# Nanobody edits against a Pseudomonas DUF6916 protein

The target is a DUF6916 domain-containing protein from Pseudomonas, and the sequence shown may be just one domain of it.

Target sequence: MSREDIHTVPSQAELERADPQGFVLQVAPGQGIRVTLAGVYPEVAMNERYECYSFVLSLPEGVALPSQVYRLFGPEQQAWLLLLTPVMPGADGRPLLEAVIHREKAAQQ

Starting nanobody (VHH): QVQLQESGGGLVQAGGSLRLSCAASGSISSNGQRTWYRQAPGKQREWVATMVPDEFTVYASSVEGRFTLSRDNAKNTVYLQMNSLKPEDTAVYYCNLGVDGVQYWGQGTQVTVSS

Predicted complex (target, then binder):
């Protein structure tokens, strides 16, 4: 994994294919928690050159985290730096964090 | 091309210990994320523990303090040391290796904890 990969974001397709239970969120230096990918949602992009989607991570019961940039590890050796923001808890009462991705479509996609 | 083989399962009395092994072989390096899952009959697959290479290891709350992941890079093998076993730990334990956008699964090893 290179430094350039730390600045990338997950693609919508990558998230849709991933093992939703294989994500780990770094919460402090040397400390992570397991999180679950609870959903991936299409959103309206500014134009056809761009894509917009959001995804939601479910946290362990009783874990409250602030809005900030976090390092998220995916199940397939991925690592991303993402702004994650608390949103309303899920139907099961678990806390949720959301990322919104708005980016220019990849040339190969 | 990558093959995972779990071993070390068996029958043990409550309070006992087992060490599971997950050996990776084939053309892809063992430098990926290793995860243990378990599945008891009639239940959904449950996450147990994940080793994030060169960063940290995380455990399910139900096993934290009792189970420990470790790795032997020379053998491309990850170990799950299971101590203070309880009957509710009875399940088939599966190893998963995630590397370079691909996930590989072993066939599982049975762990049975009798009361």
């Amino acid at each position: 994994m290179s430094r350039e990969d730390i600045h990338t974001v997950p693609s919508q397709a990558e998230l849709e294919r991933a093992d939703p239970q294989g994500f780990v969120l770094q919460v402090a230096p040397g400390q992570g928690i397991r999180v679950t990918l609870a959903g991936v949602y299409p959103e309206v992009a500014m134009n056809e050159r761009y894509e917009c989607y959001s995804f939601v991570l479910s946290l362990p019961e009783g874990v409250a985290l602030p809005s900030q940039v976090y390092r998220l590890f995916g199940p397939e050796q991925q690592a991303w730096l993402l702004l994650l923001t608390p949103v309303m808890p899920g139907a099961d009462g678990r806390p949720l964090l959301e990322a919104v991705i708005h980016r220019e479509k990849a040339a190969q996609q | 091309q990558v093959q995972l083989q779990e071993s070390g399962g068996g029958l043990v009395q409550a309070g006992g210990s087992l060490r599971l092994s997950c050996a990776a072989s084939g053309s892809i390096s063992s430098n990926g994320q290793r995860t243990w899952y378990r599945q008891a009959p009639g239940k959904q697959r449950e996450w147990v523990a994940t080793m994030v290479p060169d960063e940290f290891t995380v455990y399910a709350s139900s096993v934290e303090g009792r189970f420990t992941l470790s790795r032997d890079n020379a053998k491309n093998t990850v170990y799950l040391q299971m101590n203070s076993l309880k009957p509710e730990d009875t399940a088939v334990y599966y190893c998963n290796l995630g590397v370079d956008g691909v996930q590989y699964w072993g066939q599982g090893t049975q762990v049975t904890v009798s009361s």

The site spans target strands carrying Val24, Gln26, Arg34 and Phe73, and loops carrying Asp19 and Pro75 to Gln77. All structures and changes in binding are computed, not measured. Each candidate is built from and compared with the reference, the best design so far. Edited residues belong to the binder, and numbering is sequential along each chain, not by an antibody scheme.

## Phe56 to Gln and Gly98 to Thr

Phe56 in CDR2 rests against target Val24, Gln26, Gly30 to Gly32 and Phe73. Gly98 in CDR3 grazes the target's Pro75 to Gln77 loop. It would seem that these edits leave predicted affinity far lower, and no reliable pose emerges. Glutamine may cover the broad patch poorly, though Thr98 could share the blame.

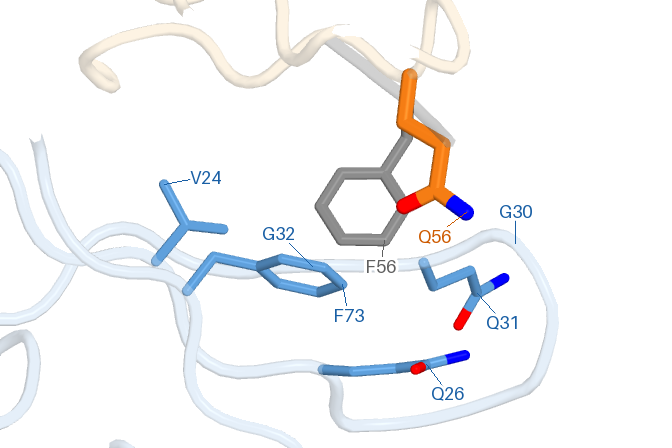
Phe56 to Gln, overlaid on the reference pose near target Val24, Gln26 and Phe73, with the old side chain gray, the new one orange and target residues blue. Throughout, dashed lines are the polar contacts of just the one model drawn; some don't hold up in repeat predictions, and the text doesn't count them.

## Val58 to Gln and Gly101 to Lys

Val58 in CDR2 contacts target Val24 and Gly32, while Gly101 in CDR3 forms a backbone-to-backbone hydrogen bond with target Glu76. Given these edits, the candidate is expected to fall far short of the reference. Its placement is uncertain, but both larger, polar side chains may be hard to accommodate.

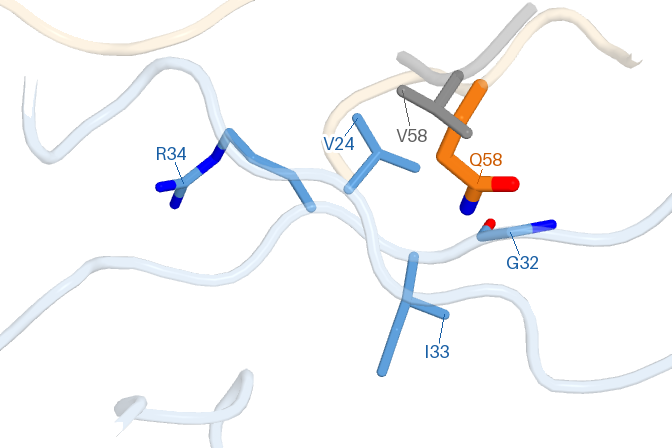
Val58 to Gln, with target Val24, Gly32, Ile33 and Arg34.

## Val52 to Pro and Val58 to Trp

Val52 in CDR2 touches target Val24 and Phe73, and Val58 meets target Val24 and Gly32. Swap in proline and tryptophan, and the nanobody ends up a much weaker predicted binder, with no dependable pose. Proline could distort CDR2, and tryptophan could crowd the target strands.

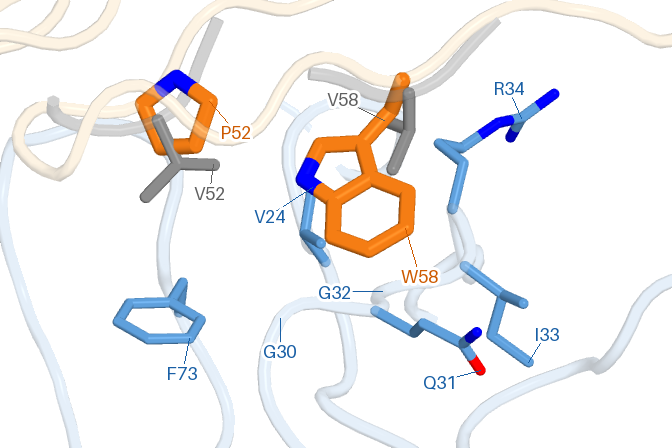
Val52 to Pro and Val58 to Trp, overlaid on the reference pose near target Val24, Gly32 and Phe73.

## Gly98 to Val and Gly101 to Gln

Both glycines lie by the target's Pro75 to Gln77 loop, where Gly101 bonds to the Glu76 backbone. The computed outcome, relative to the reference, is a large loss. Without a credible pose the cause is unclear, although the edits may restrict the shape of CDR3.

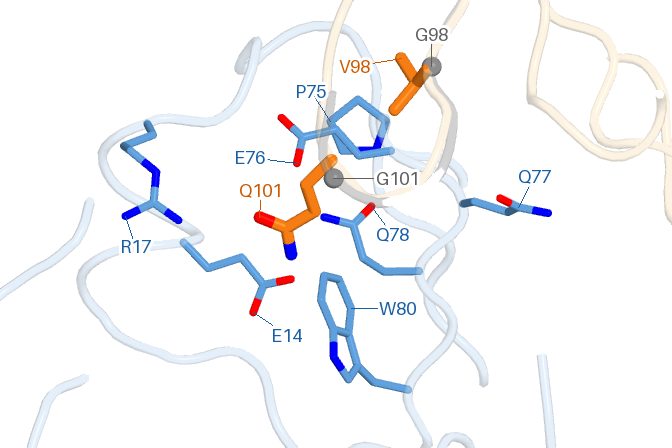
Gly98 to Val and Gly101 to Gln, overlaid on the reference pose near target Arg17, Pro75, Glu76 and Gln77.

## Gly98 to Trp and Val102 to Gln

Gly98 only skims target Pro75 to Gln77, and Val102 in CDR3 only skims target Glu76. The outcome is a predicted gain in binding, and this candidate becomes the reference.

Trp98 lies against target Asp19 and Pro75 and hydrogen-bonds to Asp19, whereas Gln102 makes no lasting contact. Binder Gln33 gains packing on target Pro75, while hydrogen bonds from binder Asn31 to target Gln77 and binder Tyr37 to target Asp19 disappear. The indole plausibly fills unused space while supplying a hydrogen-bond donor, but its effect is not isolated.

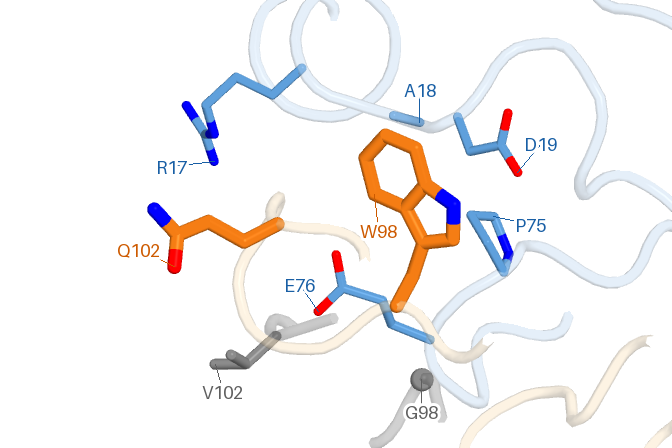
Gly98 to Trp and Val102 to Gln, with target Asp19, Pro75 and Glu76.

## Gly32 to Asn and Gly101 to Asn

Binder Gly32 in CDR1 brushes target Pro75 to Gln77, and the Gly101 backbone bonds to target Glu76. The candidate's modelled affinity decreases. Asn32 scarcely reaches target Gln77 and Asn101 keeps the backbone bond, so the contacts do not explain the drop.

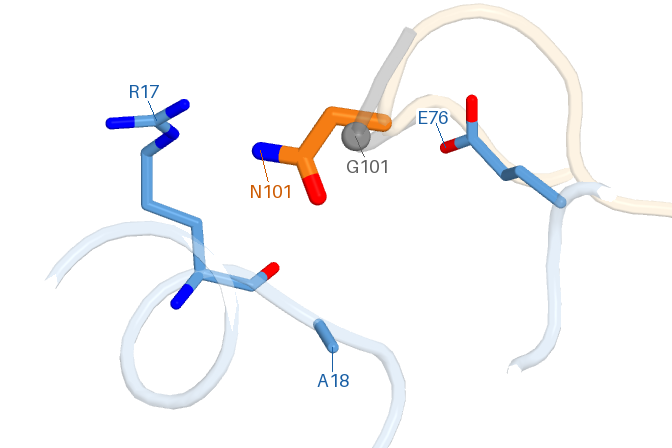
Gly101 to Asn, with target Arg17, Ala18 and Glu76.

## Gly32 to Ser and Phe56 to Tyr

Binder Gly32 makes only glancing contact, while Phe56 covers the patch around target Val24, Gln26 and Phe73. Predicted affinity appears much lower with these edits, and no trustworthy pose is found. Tyrosine's hydroxyl may lack room or a partner, though Ser32 cannot be excluded as the cause.

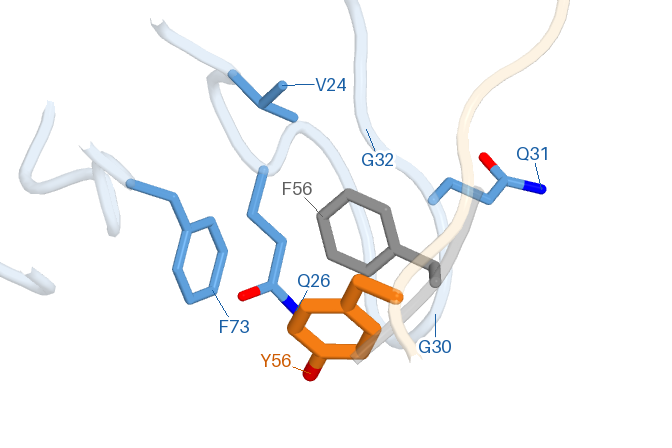
Phe56 to Tyr, with target Val24, Gln26, Gly30 to Gly32 and Phe73.

## Val52 to Ile and Glu55 to Leu

Both CDR2 residues lean on target Phe73, and Val52 also on target Val24. With these edits, the candidate is expected to bind less well than the reference. Ile52 and Leu55 keep the same partners, so the added hydrophobicity reaches nothing new, and the contacts leave the loss unexplained.

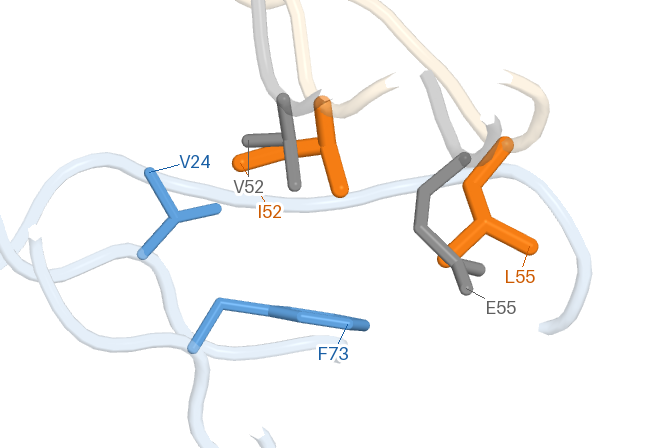
Val52 to Ile and Glu55 to Leu, with target Val24 and Phe73.

## Gln33 to Tyr and Val99 to Arg

Gln33 in CDR1 hydrogen-bonds to the backbone of target Gly22, Gly74 and Pro75, and also rests on Pro75. Val99 in CDR3 grazes target Glu76. Swapping in both edits gives a far weaker predicted binder that cannot be placed reliably. A rigid ring may not fit Gln33's niche, and any attraction between Arg99 and target Glu76 appears insufficient.

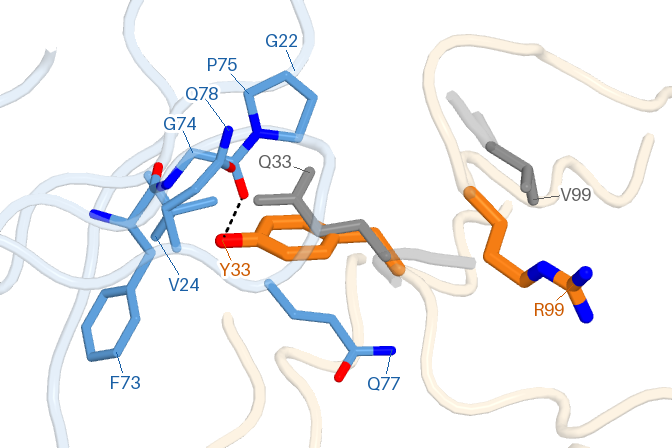
Gln33 to Tyr and Val99 to Arg, with target Gly22, Phe73, Gly74 and Pro75.

## Phe56 to Ile and Gly101 to Ser

Phe56 spans the target strands from Val24 to Phe73, and Gly101 holds target Glu76 through its backbone. Against the reference, the computed outcome is essentially a tie, and the reference is kept.

Ile56 loses target Val24 and Gly32 but keeps the other partners, and Ser101 adds a side-chain hydrogen bond to target Glu76. Binder Pro53, Asp54 and Thr57 pick up target Phe73, Arg71 and Gly30 respectively, while binder Glu55 leaves target Phe73 and binder Gln33 loses its bond to target Gly74. These gains and losses may cancel.

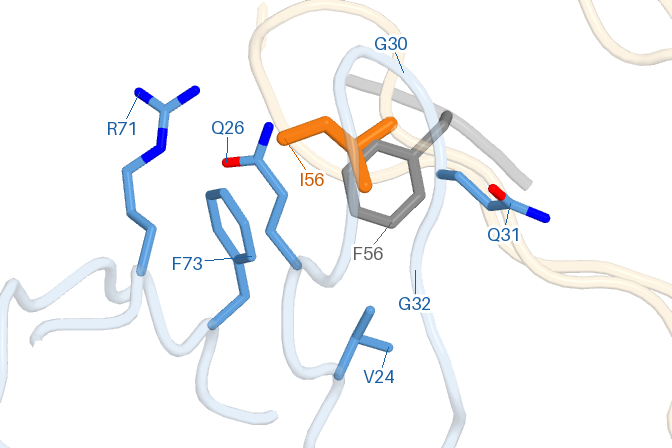
Phe56 to Ile, with target Val24, Gln26, Arg71 and Phe73.

## Glu55 to Met and Val58 to Asn

Glu55 touches target Phe73, and Val58 now sits against target Val24, Gly32 and Ile33. The predicted outcome is a large loss of binding, without a reliable pose. Asparagine may suit valine's nonpolar surroundings poorly, although Met55 could contribute.

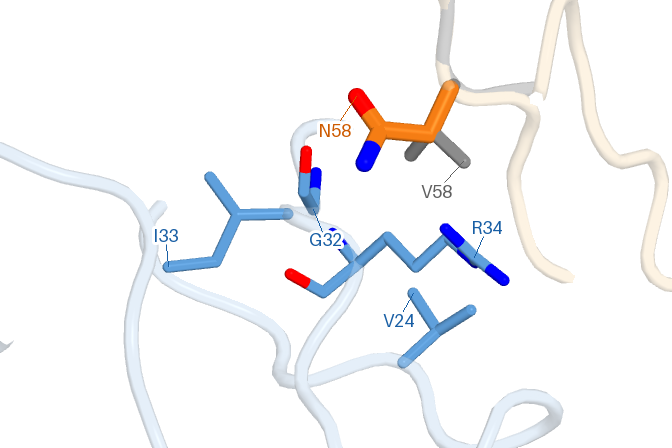
Val58 to Asn, overlaid on the reference pose near target Val24, Gly32 and Ile33.

## Gln33 to Met and Gln103 to Ser

Gln33 bonds to the target backbone at Gly22, Gly74 and Pro75, whereas Gln103 in CDR3 has no persistent contact in the reference. The candidate's computed affinity increases, making it the new reference.

Met33 gives up those hydrogen bonds and nestles against target Pro75 and Gln77, while Ser103 stays clear of the target. A flexible nonpolar chain may suit this niche better than an amide that is costly to bury, though an indirect effect of Ser103 remains possible.

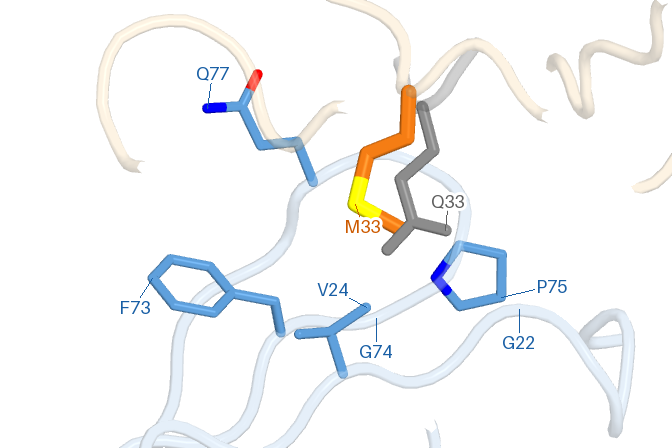
Gln33 to Met, with target Gly22, Gly74, Pro75 and Gln77.

## Phe56 to Leu and Trp98 to His

Phe56 covers its patch around target Val24 and Phe73, and Trp98 now contacts target Ala18, Asp19, Pro75 and Glu76. These edits seem to leave predicted affinity far lower, with the pose unresolved. Shrinking both aromatics may remove too much contact, although the earlier Ile56 candidate suggests that position 56 need not be aromatic.

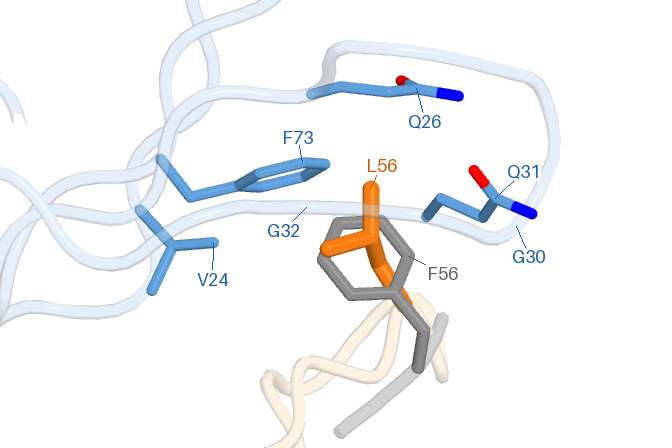
Phe56 to Leu, with target Val24, Gln26, Gly30 to Gly32 and Phe73.

## Val52 to Leu and Gly101 to Phe

Val52 meets target Val24 and Phe73, and the Gly101 backbone bonds to target Glu76. Given these edits, the candidate is expected to bind far less well than the reference. No convincing pose is obtained, and either larger side chain could cause crowding.

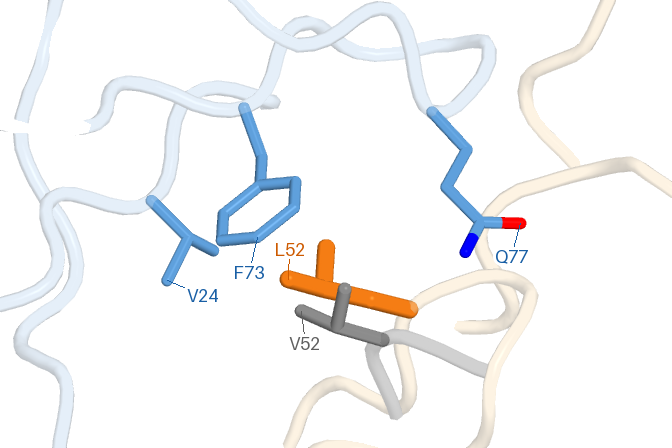
Val52 to Leu, overlaid on the reference pose near target Val24 and Phe73.

## Thr50 to Gly and Gly101 to Ser

Thr50 in CDR2 lightly touches target Val24, and Gly101 bonds to target Glu76. With glycine and serine swapped in, the nanobody is a much weaker predicted binder.

Gly50 makes no stable contact, Ser101 keeps the backbone bond and reaches target Arg17, and binder Met33 loses target Pro75. Since Ser101 appeared earlier in a neutral pair, suspicion falls on removing Thr50, which may support neighbouring binder residues.

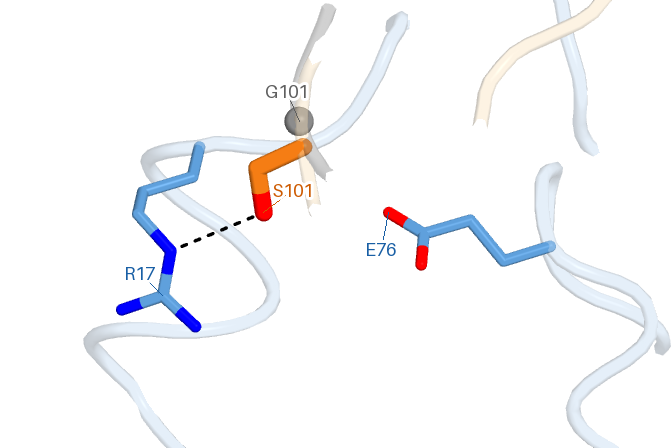
Gly101 to Ser, with target Arg17 and Glu76.

## Gly32 to Tyr and Asp100 to Asn

Binder Gly32 has no sustained contact in the reference. Asp100 in CDR3 bonds to target Glu76 through its backbone, with the two negative charges close together. The computed outcome relative to the reference is a gain, and both edits are kept.

Tyr32 lies along target Glu76 and Gln77 and hydrogen-bonds to Gln77, and Asn100 keeps the backbone bond. Binder Met33 gains a backbone bond with target Glu76, while Trp98 loses target Pro75. Added contact and relief of charge repulsion may both help.

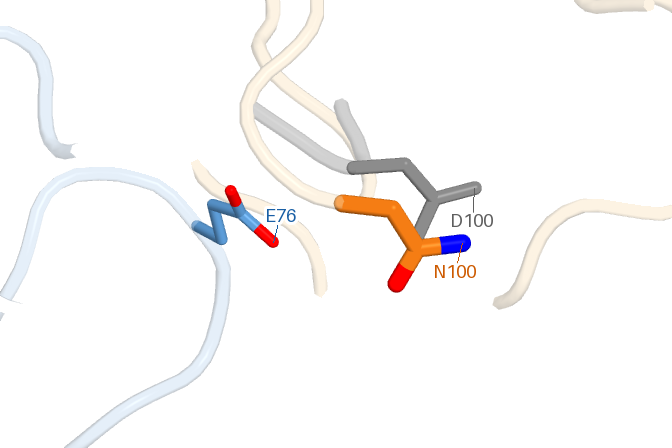
Asp100 to Asn, with target Glu76.

## What the predictions favor

The best design carries Tyr32, Met33, Trp98, Asn100, Gln102 and Ser103. It is predicted to bind far better than the start, with a confidently modelled interface.

Final sequence: QVQLQESGGGLVQAGGSLRLSCAASGSISSNYMRTWYRQAPGKQREWVATMVPDEFTVYASSVEGRFTLSRDNAKNTVYLQMNSLKPEDTAVYYCNLWVNGQSYWGQGTQVTVSS

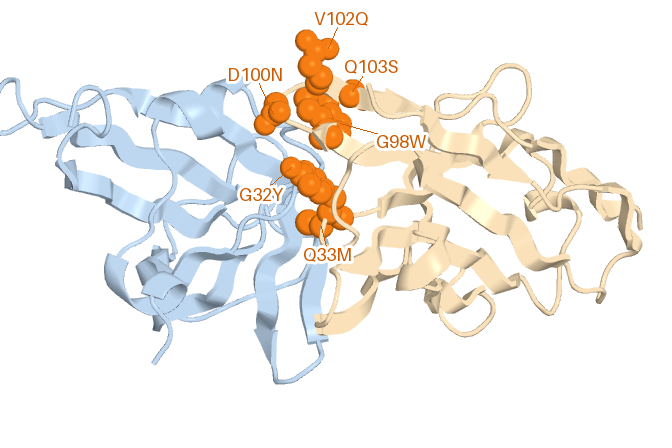
The final complex, with the target pale blue, the binder pale orange and side chains that differ from the start as orange spheres.

Because every edit came in a pair, preferences at single positions are inferences. On the target strands around Val24 and Phe73, the predictions favor compact valines at binder positions 52 and 58 and a nonpolar residue at 56, with phenylalanine retained and isoleucine tolerated alongside Ser101. Binder Trp47 rests on target Arg34, and binder Glu55 touches target Phe73 and forms a salt bridge with target Arg71.

Around the target's Pro75 to Gln77 loop, they favor large aromatics at binder positions 32 and 98, the latter also reaching target Asp19, and a flexible nonpolar chain at 33. Binder Asn31 hydrogen-bonds to target Gln77, while a neutral residue at binder position 100 and glycine at 101 offer backbone bonds to target Glu76.

The predictions discourage enlarging the binder's two valines, polar groups at 56 or 58, bulk at 101, removal of the Thr50 side chain, and negative charge beside target Glu76.